# Side-chain substitutions in a minibinder against FlgB

A tyrosine near the end of the target's chain marks one edge of a helical site rich in leucine, isoleucine and valine. The target was FlgB, a flagellar basal body rod protein from Desulfallaceae, and the design was a 67-residue minibinder with two helices joined by a loop.

Target sequence: MSILNDTLSIILTKQLDTCTLRQRVIANNIANFNTPGFKKSEVSFQQQLKKALDDSHVKQNNNLAELTPKIVQVKNTAMKADGNNVDIDQEMVNLATNTLLYRLATRVKSDKGNILSYVIKGGS

Starting binder: DRRREFKRKIYRQARKEVAEFAAIILVVADESMKRNGRSDEDKDRIERPIFDAVRDAMEDLKRVLDQ

Here is the predicted structure of the unmutated complex.
Amino acid sequence: MSILNDTLSIILTKQLDTCTLRQRVIANNIANFNTPGFKKSEVSFQQQLKKALDDSHVKQNNNLAELTPKIVQVKNTAMKADGNNVDIDQEMVNLATNTLLYRLATRVKSDKGNILSYVIKGGS
Amino acid sequence: DRRREFKRKIYRQARKEVAEFAAIILVVADESMKRNGRSDEDKDRIERPIFDAVRDAMEDLKRVLDQ
């Protein structure tokens, strides 16, 4: 019974936290699009989540609960003449995408009661 | 024009990332259903709200981008 509720709740909560952090990181990148030498940061989470789910060792919520989004500075992408690597059009795309992921996670979290009721009926 | 191309880029990237996250949610749901011995009938009831949420989110994005 509790495995779907615990696991899904953890993933949705982590996604929401990641989206909140990513919004701040994107805002900081945008604020520095003119700053000479500035290197943008990104938030990494979904690859870590996918790896954790592919791992046959993910049997309890503990491993998933310990996943954290990581802020990674990007140094190896195309740079402008001043060493700044912020592409403001791309950052705006990232912001819009992040907002949509937040809404999806919120929607699924709000529907979780219905999902859970179907899982609870019957048992092994 | 430049605004139109920007909107297409947003839609394309958003669709890809939303689909990737939804796939993760569905894998988790499917694994949990197997552990709890759920039938294929229960699978549709569990997964439908996820698919509906994805569809609605993408329709809302398109509506905002078309304004």

All structures and effects were computed by modelling and comparing complexes, and none was measured. Each variant was judged against the parent sequence, meaning the best design up to that point.

## V28L and A29F

Together, V28L and A29F seemed to leave predicted affinity intact. In the binder's first helix, L28 kept target T7 and I11 but lost L53. A29 had no steady partner, whereas F29 reached target L4, L8, I115, L116 and V119. The added hydrophobic contact brought no net benefit, and the pair was dropped.

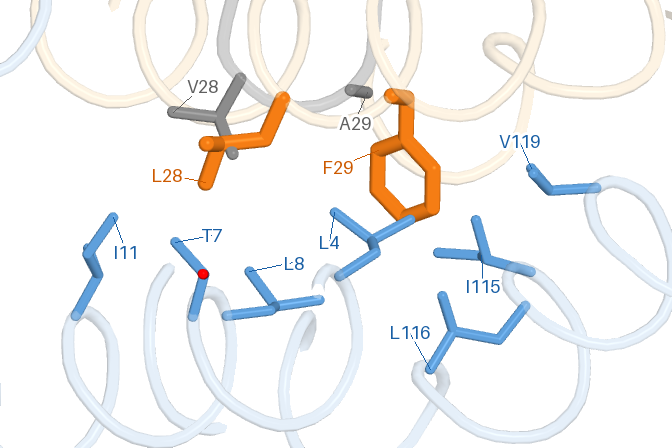
V28L and A29F, with old side chains in gray, new ones in orange, and target residues including T7, I11 and I115 in blue. In every panel, a dashed line is a polar contact in that particular model; only those that persist from model to model count as bonds in the text.

## D52E

Taken alone, the D52E variant was predicted to bind about as tightly as the parent sequence. Either acid at this second-helix position only grazed target R107, so the extra methylene apparently added nothing. D52 stayed.

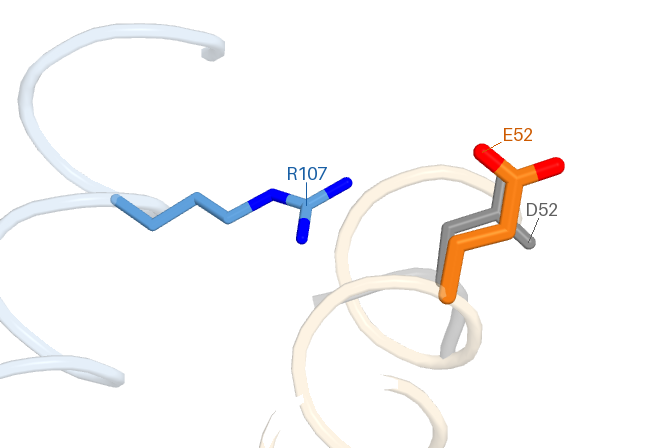
D52E beside target R107.

## F21V and I50M

As modelled, F21V with I50M was a large loss for binding. F21 in the first helix had nestled among target L12, Q15, L104 and A105, while I50 in the second just brushed target I115. The variant could not be placed reliably, so its contacts were unknown. Valine may have been too small to replace the ring, but neither substitution was tested separately. Both were discarded.

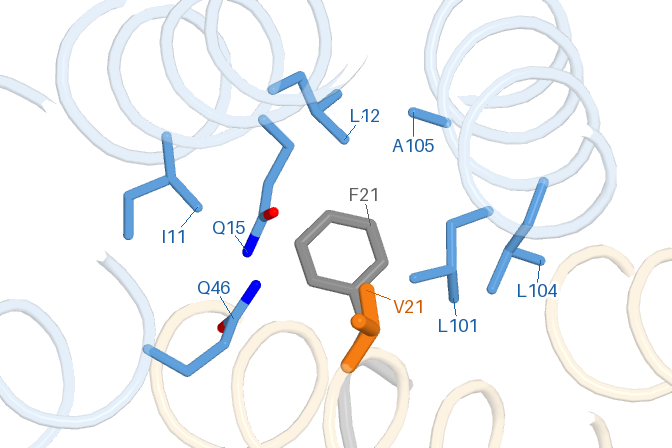
F21V among target residues including L12, Q15, L104 and A105.

## V64E

The predicted effect of V64E on binding was an improvement. Valine, near the end of the second helix, had made no lasting contact, whereas glutamate formed a salt bridge with target R103. Pairing opposite charges at an idle position probably explained the gain, and V64E entered the parent sequence.

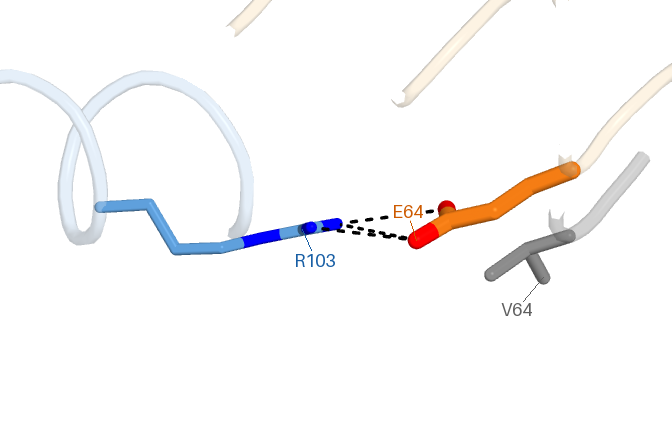
V64E beside target R103.

## R45S

Grafting R45S onto the parent sequence loosened its modelled grip. From the second helix, arginine had both rested against and hydrogen-bonded to the target's edge tyrosine, Y118. Serine kept some contact but lost the bond, probably for lack of reach. R45 was retained.

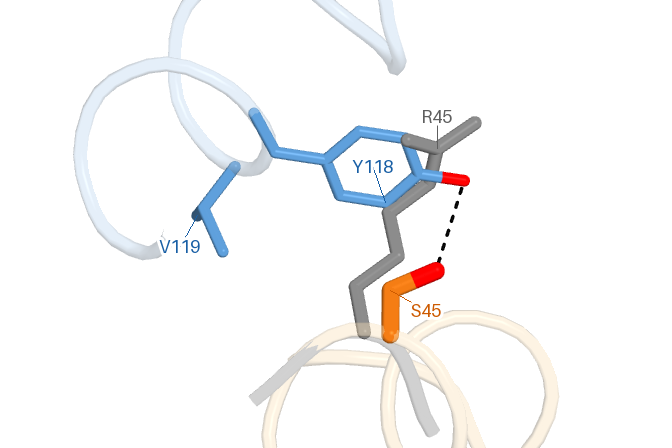
R45S with target Y118 and V119.

## S32E

S32E appeared to leave computed affinity unchanged. Like serine, glutamate at this first-helix position lay against target L4, and it added a hydrogen bond to target T7. That bond may only have repaid the cost of drawing a charge away from water. The substitution was not adopted here.

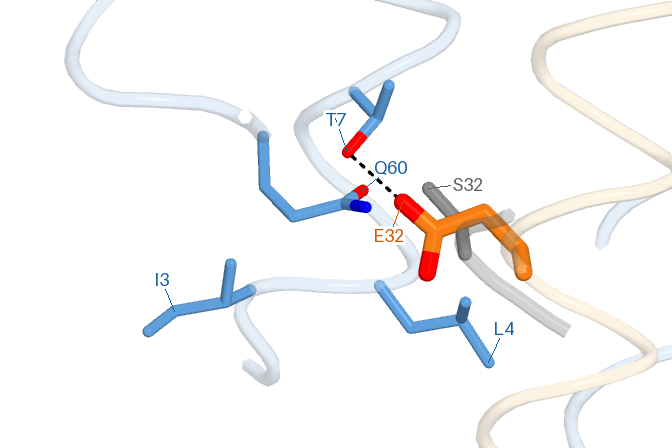
S32E near target I3, L4, T7 and Q60.

## D52E in the V64E background

Added alone to the updated parent sequence, D52E was again expected to bind about equally well. Both acids merely skimmed target R107, and a new contact between binder V18 and target L104 made no evident difference. D52 remained.

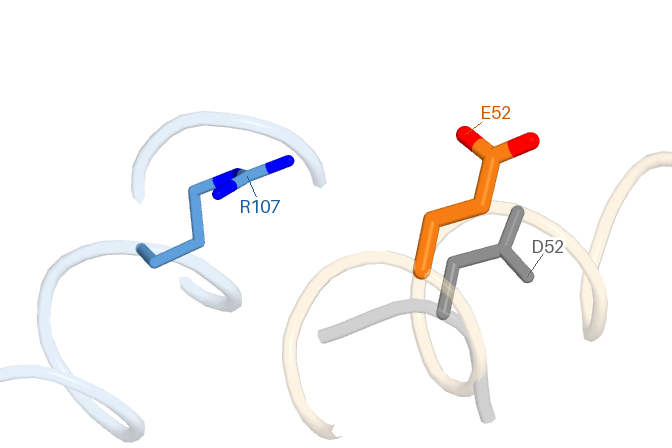
D52E and target R107.

## I46A

In the prediction, I46A was a gain for binding. Isoleucine in the second helix had scarcely reached target I115, and alanine only brushed target I115, Y118 and V119. Elsewhere, binder M33 settled against target V119, loop residue R38 hydrogen-bonded to that valine's backbone, and binder V18 met target L104. Removing bulk may have let neighbouring residues seat better. I46A was carried forward.

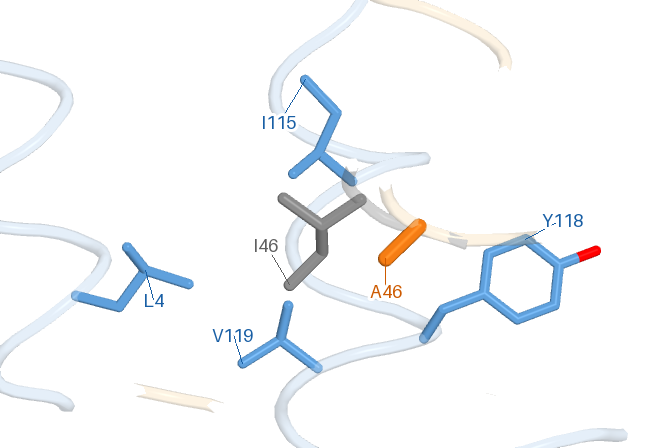
I46A with target L4, I115, Y118 and V119.

## I10E and L61M

The computed effect of I10E with L61M was a large reduction in binding. I10 in the first helix had covered target V93 and A96, but glutamate kept only V93. In the second helix, methionine touched target L100 as leucine had. A charge on a nonpolar patch was a plausible cause, although L61M could also have contributed. Neither was kept.

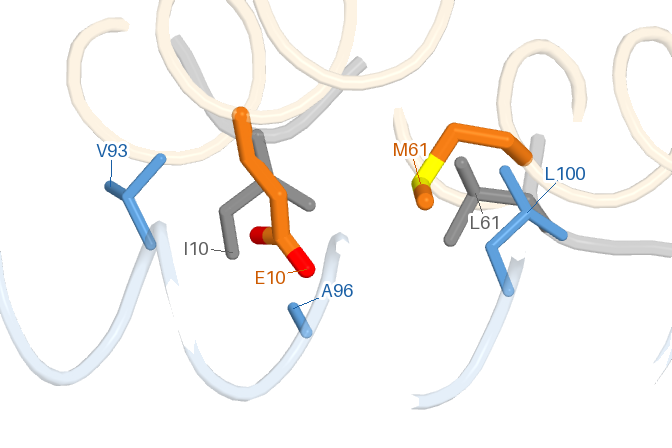
I10E and L61M with target V93, A96 and L100.

## A53L

Introducing A53L weakened the parent sequence's predicted hold on the target. Alanine in the second helix had sat against target R107, while leucine met target V108 instead. Nearby, binder P49 lost target I115 and gained Y118, suggesting that the larger side chain disturbed the helix's seating. A53 stayed.

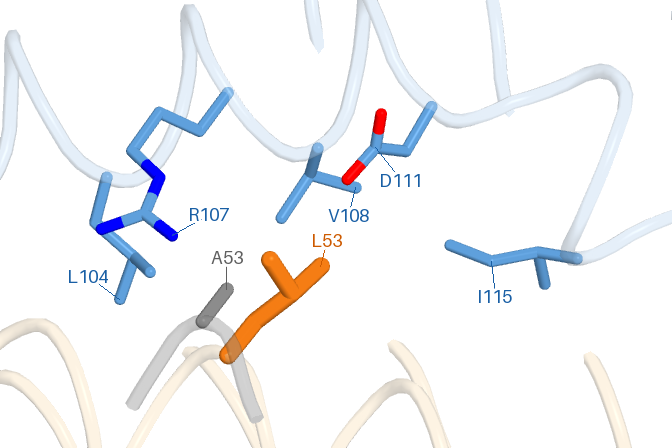
A53L among target L104, R107, V108, D111 and I115.

## F6L and S32E

F6L with S32E seemed to enhance predicted affinity. Early in the first helix, L6 kept target D89 but gave up the ring's contacts with target M92 and V93. Binder position 32 switched from target L4 to V119. Binder N36 gained a hydrogen bond to the target backbone at V119, and binder R38 moved its bonds from the backbone of target V119 and I120 to that of K121.

This rearrangement may have helped. S32E had been neutral in an earlier parent sequence, however, and F6L was never tested alone, so the credit belonged to the pair. Both were carried forward.

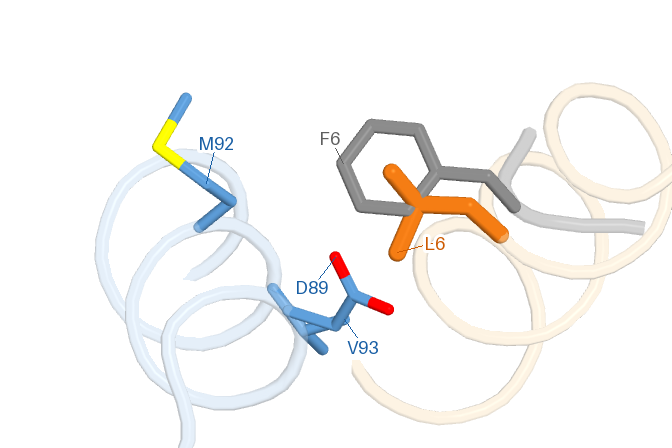
F6L beside target D89, M92 and V93.

## A14V and V28F

Taken together, A14V and V28F gave a variant predicted to bind less tightly than the parent sequence. Both lay in the first helix, where F28 kept valine's target partners T7, I11 and L53. V14 retained target T97 and added L100, which binder V18 lost. That exchange hinted at crowding, though this variant could not separate the two substitutions. Both were set aside.

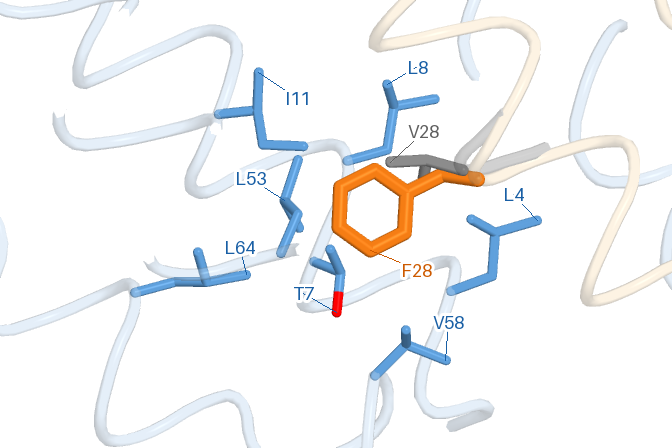
V28F among target residues including T7, I11 and L53.

## L61F

By the model's account, L61F was a large loss for binding. Leucine had rested on target L100, and phenylalanine also reached target A96. Across in the first helix, binder A14 lost target T97 and binder F21 lost target L12. The ring may have wedged that helix out of place, and L61 was retained.

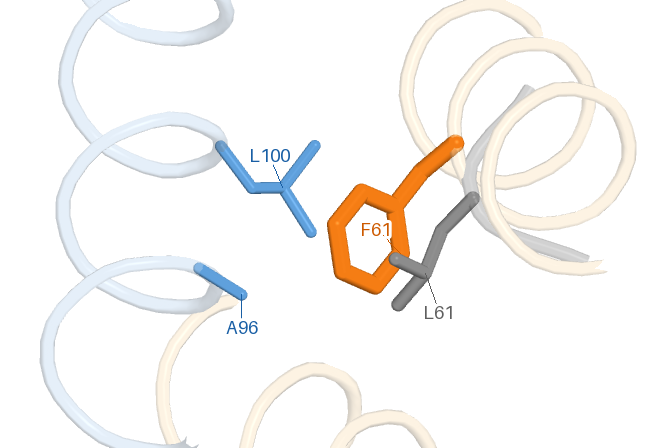
L61F beside target A96 and L100.

## D60E and L61F

Judged against the parent sequence, the effect of D60E with L61F was a reduction in predicted binding. Neither acid at second-helix position 60 held a steady contact. F61 again met target A96 and L100, with the same losses at binder A14 and F21. The penalty was milder than for L61F alone, for no reason clear from the contacts. The pair was rejected.

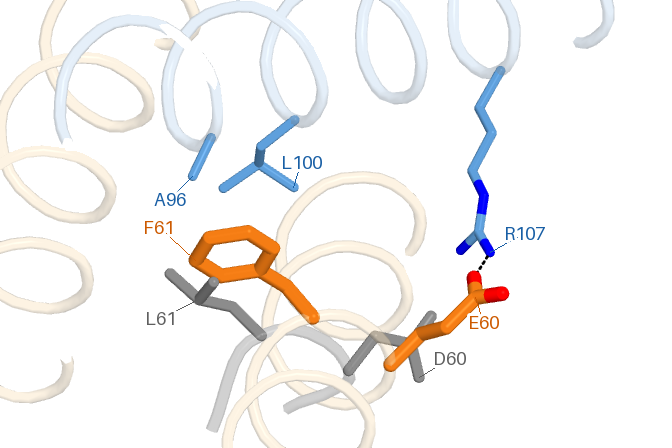
L61F and D60E with target A96, L100 and R107.

## I10S and R45I

Grafting I10S and R45I onto the parent sequence greatly loosened its computed grip. S10 kept target V93 but lost A96, and I45 no longer reached target Y118. Both changes echoed earlier losses at these positions, suggesting a need for nonpolar bulk at 10 and reach at 45. Their separate shares were unknown, and neither was kept.

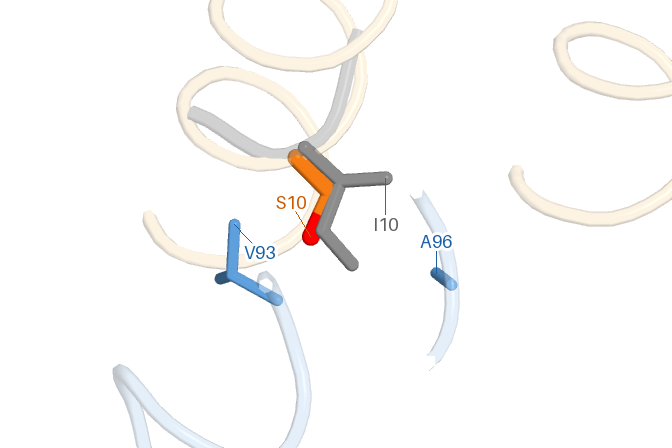
I10S beside target V93 and A96.

## V28F

V28F by itself seemed to preserve predicted affinity. The ring touched target T7 but lost valine's contacts with target I11 and L53, so this position appeared tolerant of different hydrophobic shapes. With nothing gained, V28 stayed.

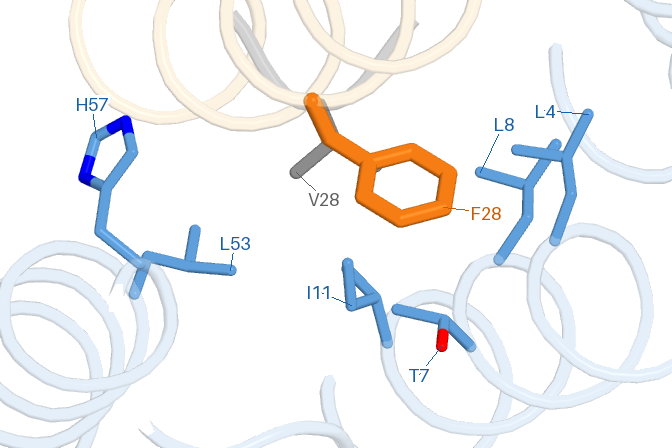
V28F near target residues including T7, I11, L53 and H57.

## Q13N

On its own, the Q13N variant was expected to bind about as tightly as the parent sequence. Glutamine in the first helix had hydrogen-bonded to target Q90 and N94. The shorter asparagine bonded to target T97 instead and still leaned on target V93. One polar arrangement apparently compensated for the other, and Q13 remained.

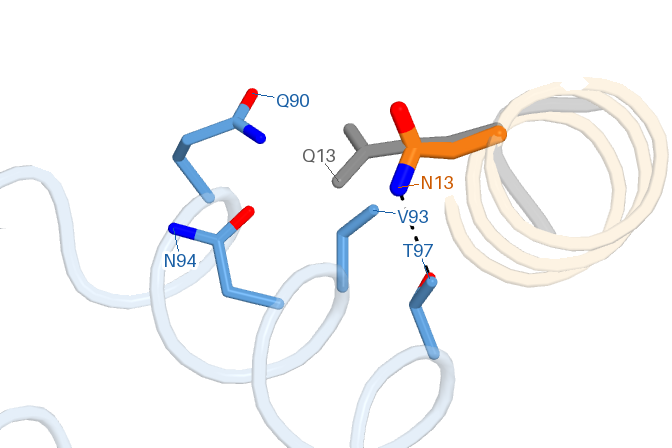
Q13N with target Q90, V93, N94 and T97.

## A14V

As computed, A14V was a loss for binding. Valine kept alanine's contact with target T97 and added L100, but binder V18 lost target L100 and L104, and binder I10 lost target A96. The branched side chain probably displaced its neighbours. Since V28F alone was neutral, A14V likely also explained the loss when the two were combined. A14 was retained.

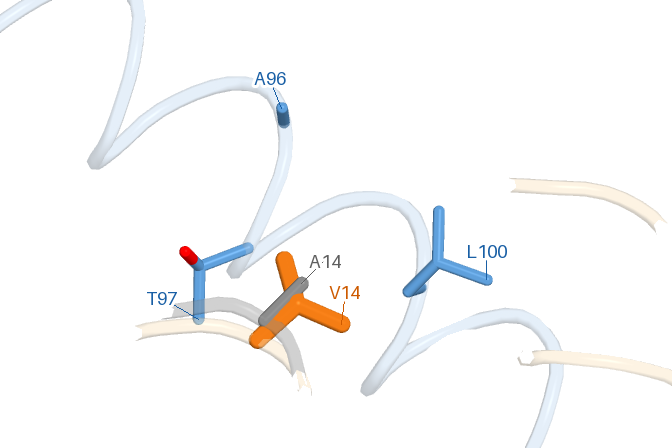
A14V beside target A96, T97 and L100.

## The final sequence: F6L, S32E, I46A and V64E

The best design carried these four substitutions. Its interface was modelled with confidence, and it was predicted to bind far better than the starting design.

Final binder: DRRRELKRKIYRQARKEVAEFAAIILVVADEEMKRNGRSDEDKDRAERPIFDAVRDAMEDLKRELDQ

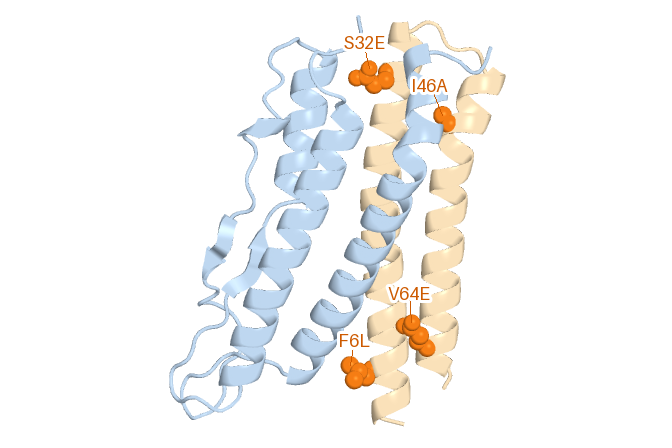
The whole final complex, with the target in pale blue, the binder in pale orange, and the side chains changed by F6L, S32E, I46A and V64E as orange spheres.

## What FlgB wants from a binder

The predictions favored a closely fitted hydrophobic core, with binder I10 on target V93 and A96, the binder's F21 ring among target L12, L104 and A105, and binder V18 and L61 on target L100. Variants that made position 10 polar or shrank position 21 fared far worse, although each carried a second substitution. Extra bulk was best avoided at binder positions 14 and 53, which preferred alanine, and at 61, which preferred leucine to phenylalanine. Binder positions 13, 28 and 52 tolerated the chemically similar replacements tried.

The predicted gains came around the edges. They favored a binder with glutamate at 64 facing target R103, a small residue at 46, and L6 together with E32. It also appeared useful to keep the long R45 against target Y118, and to leave binder N36 and R38 free to hydrogen-bond to the nearby target backbone. Enlarging a side chain for a new contact tended not to pay when its neighbours lost theirs.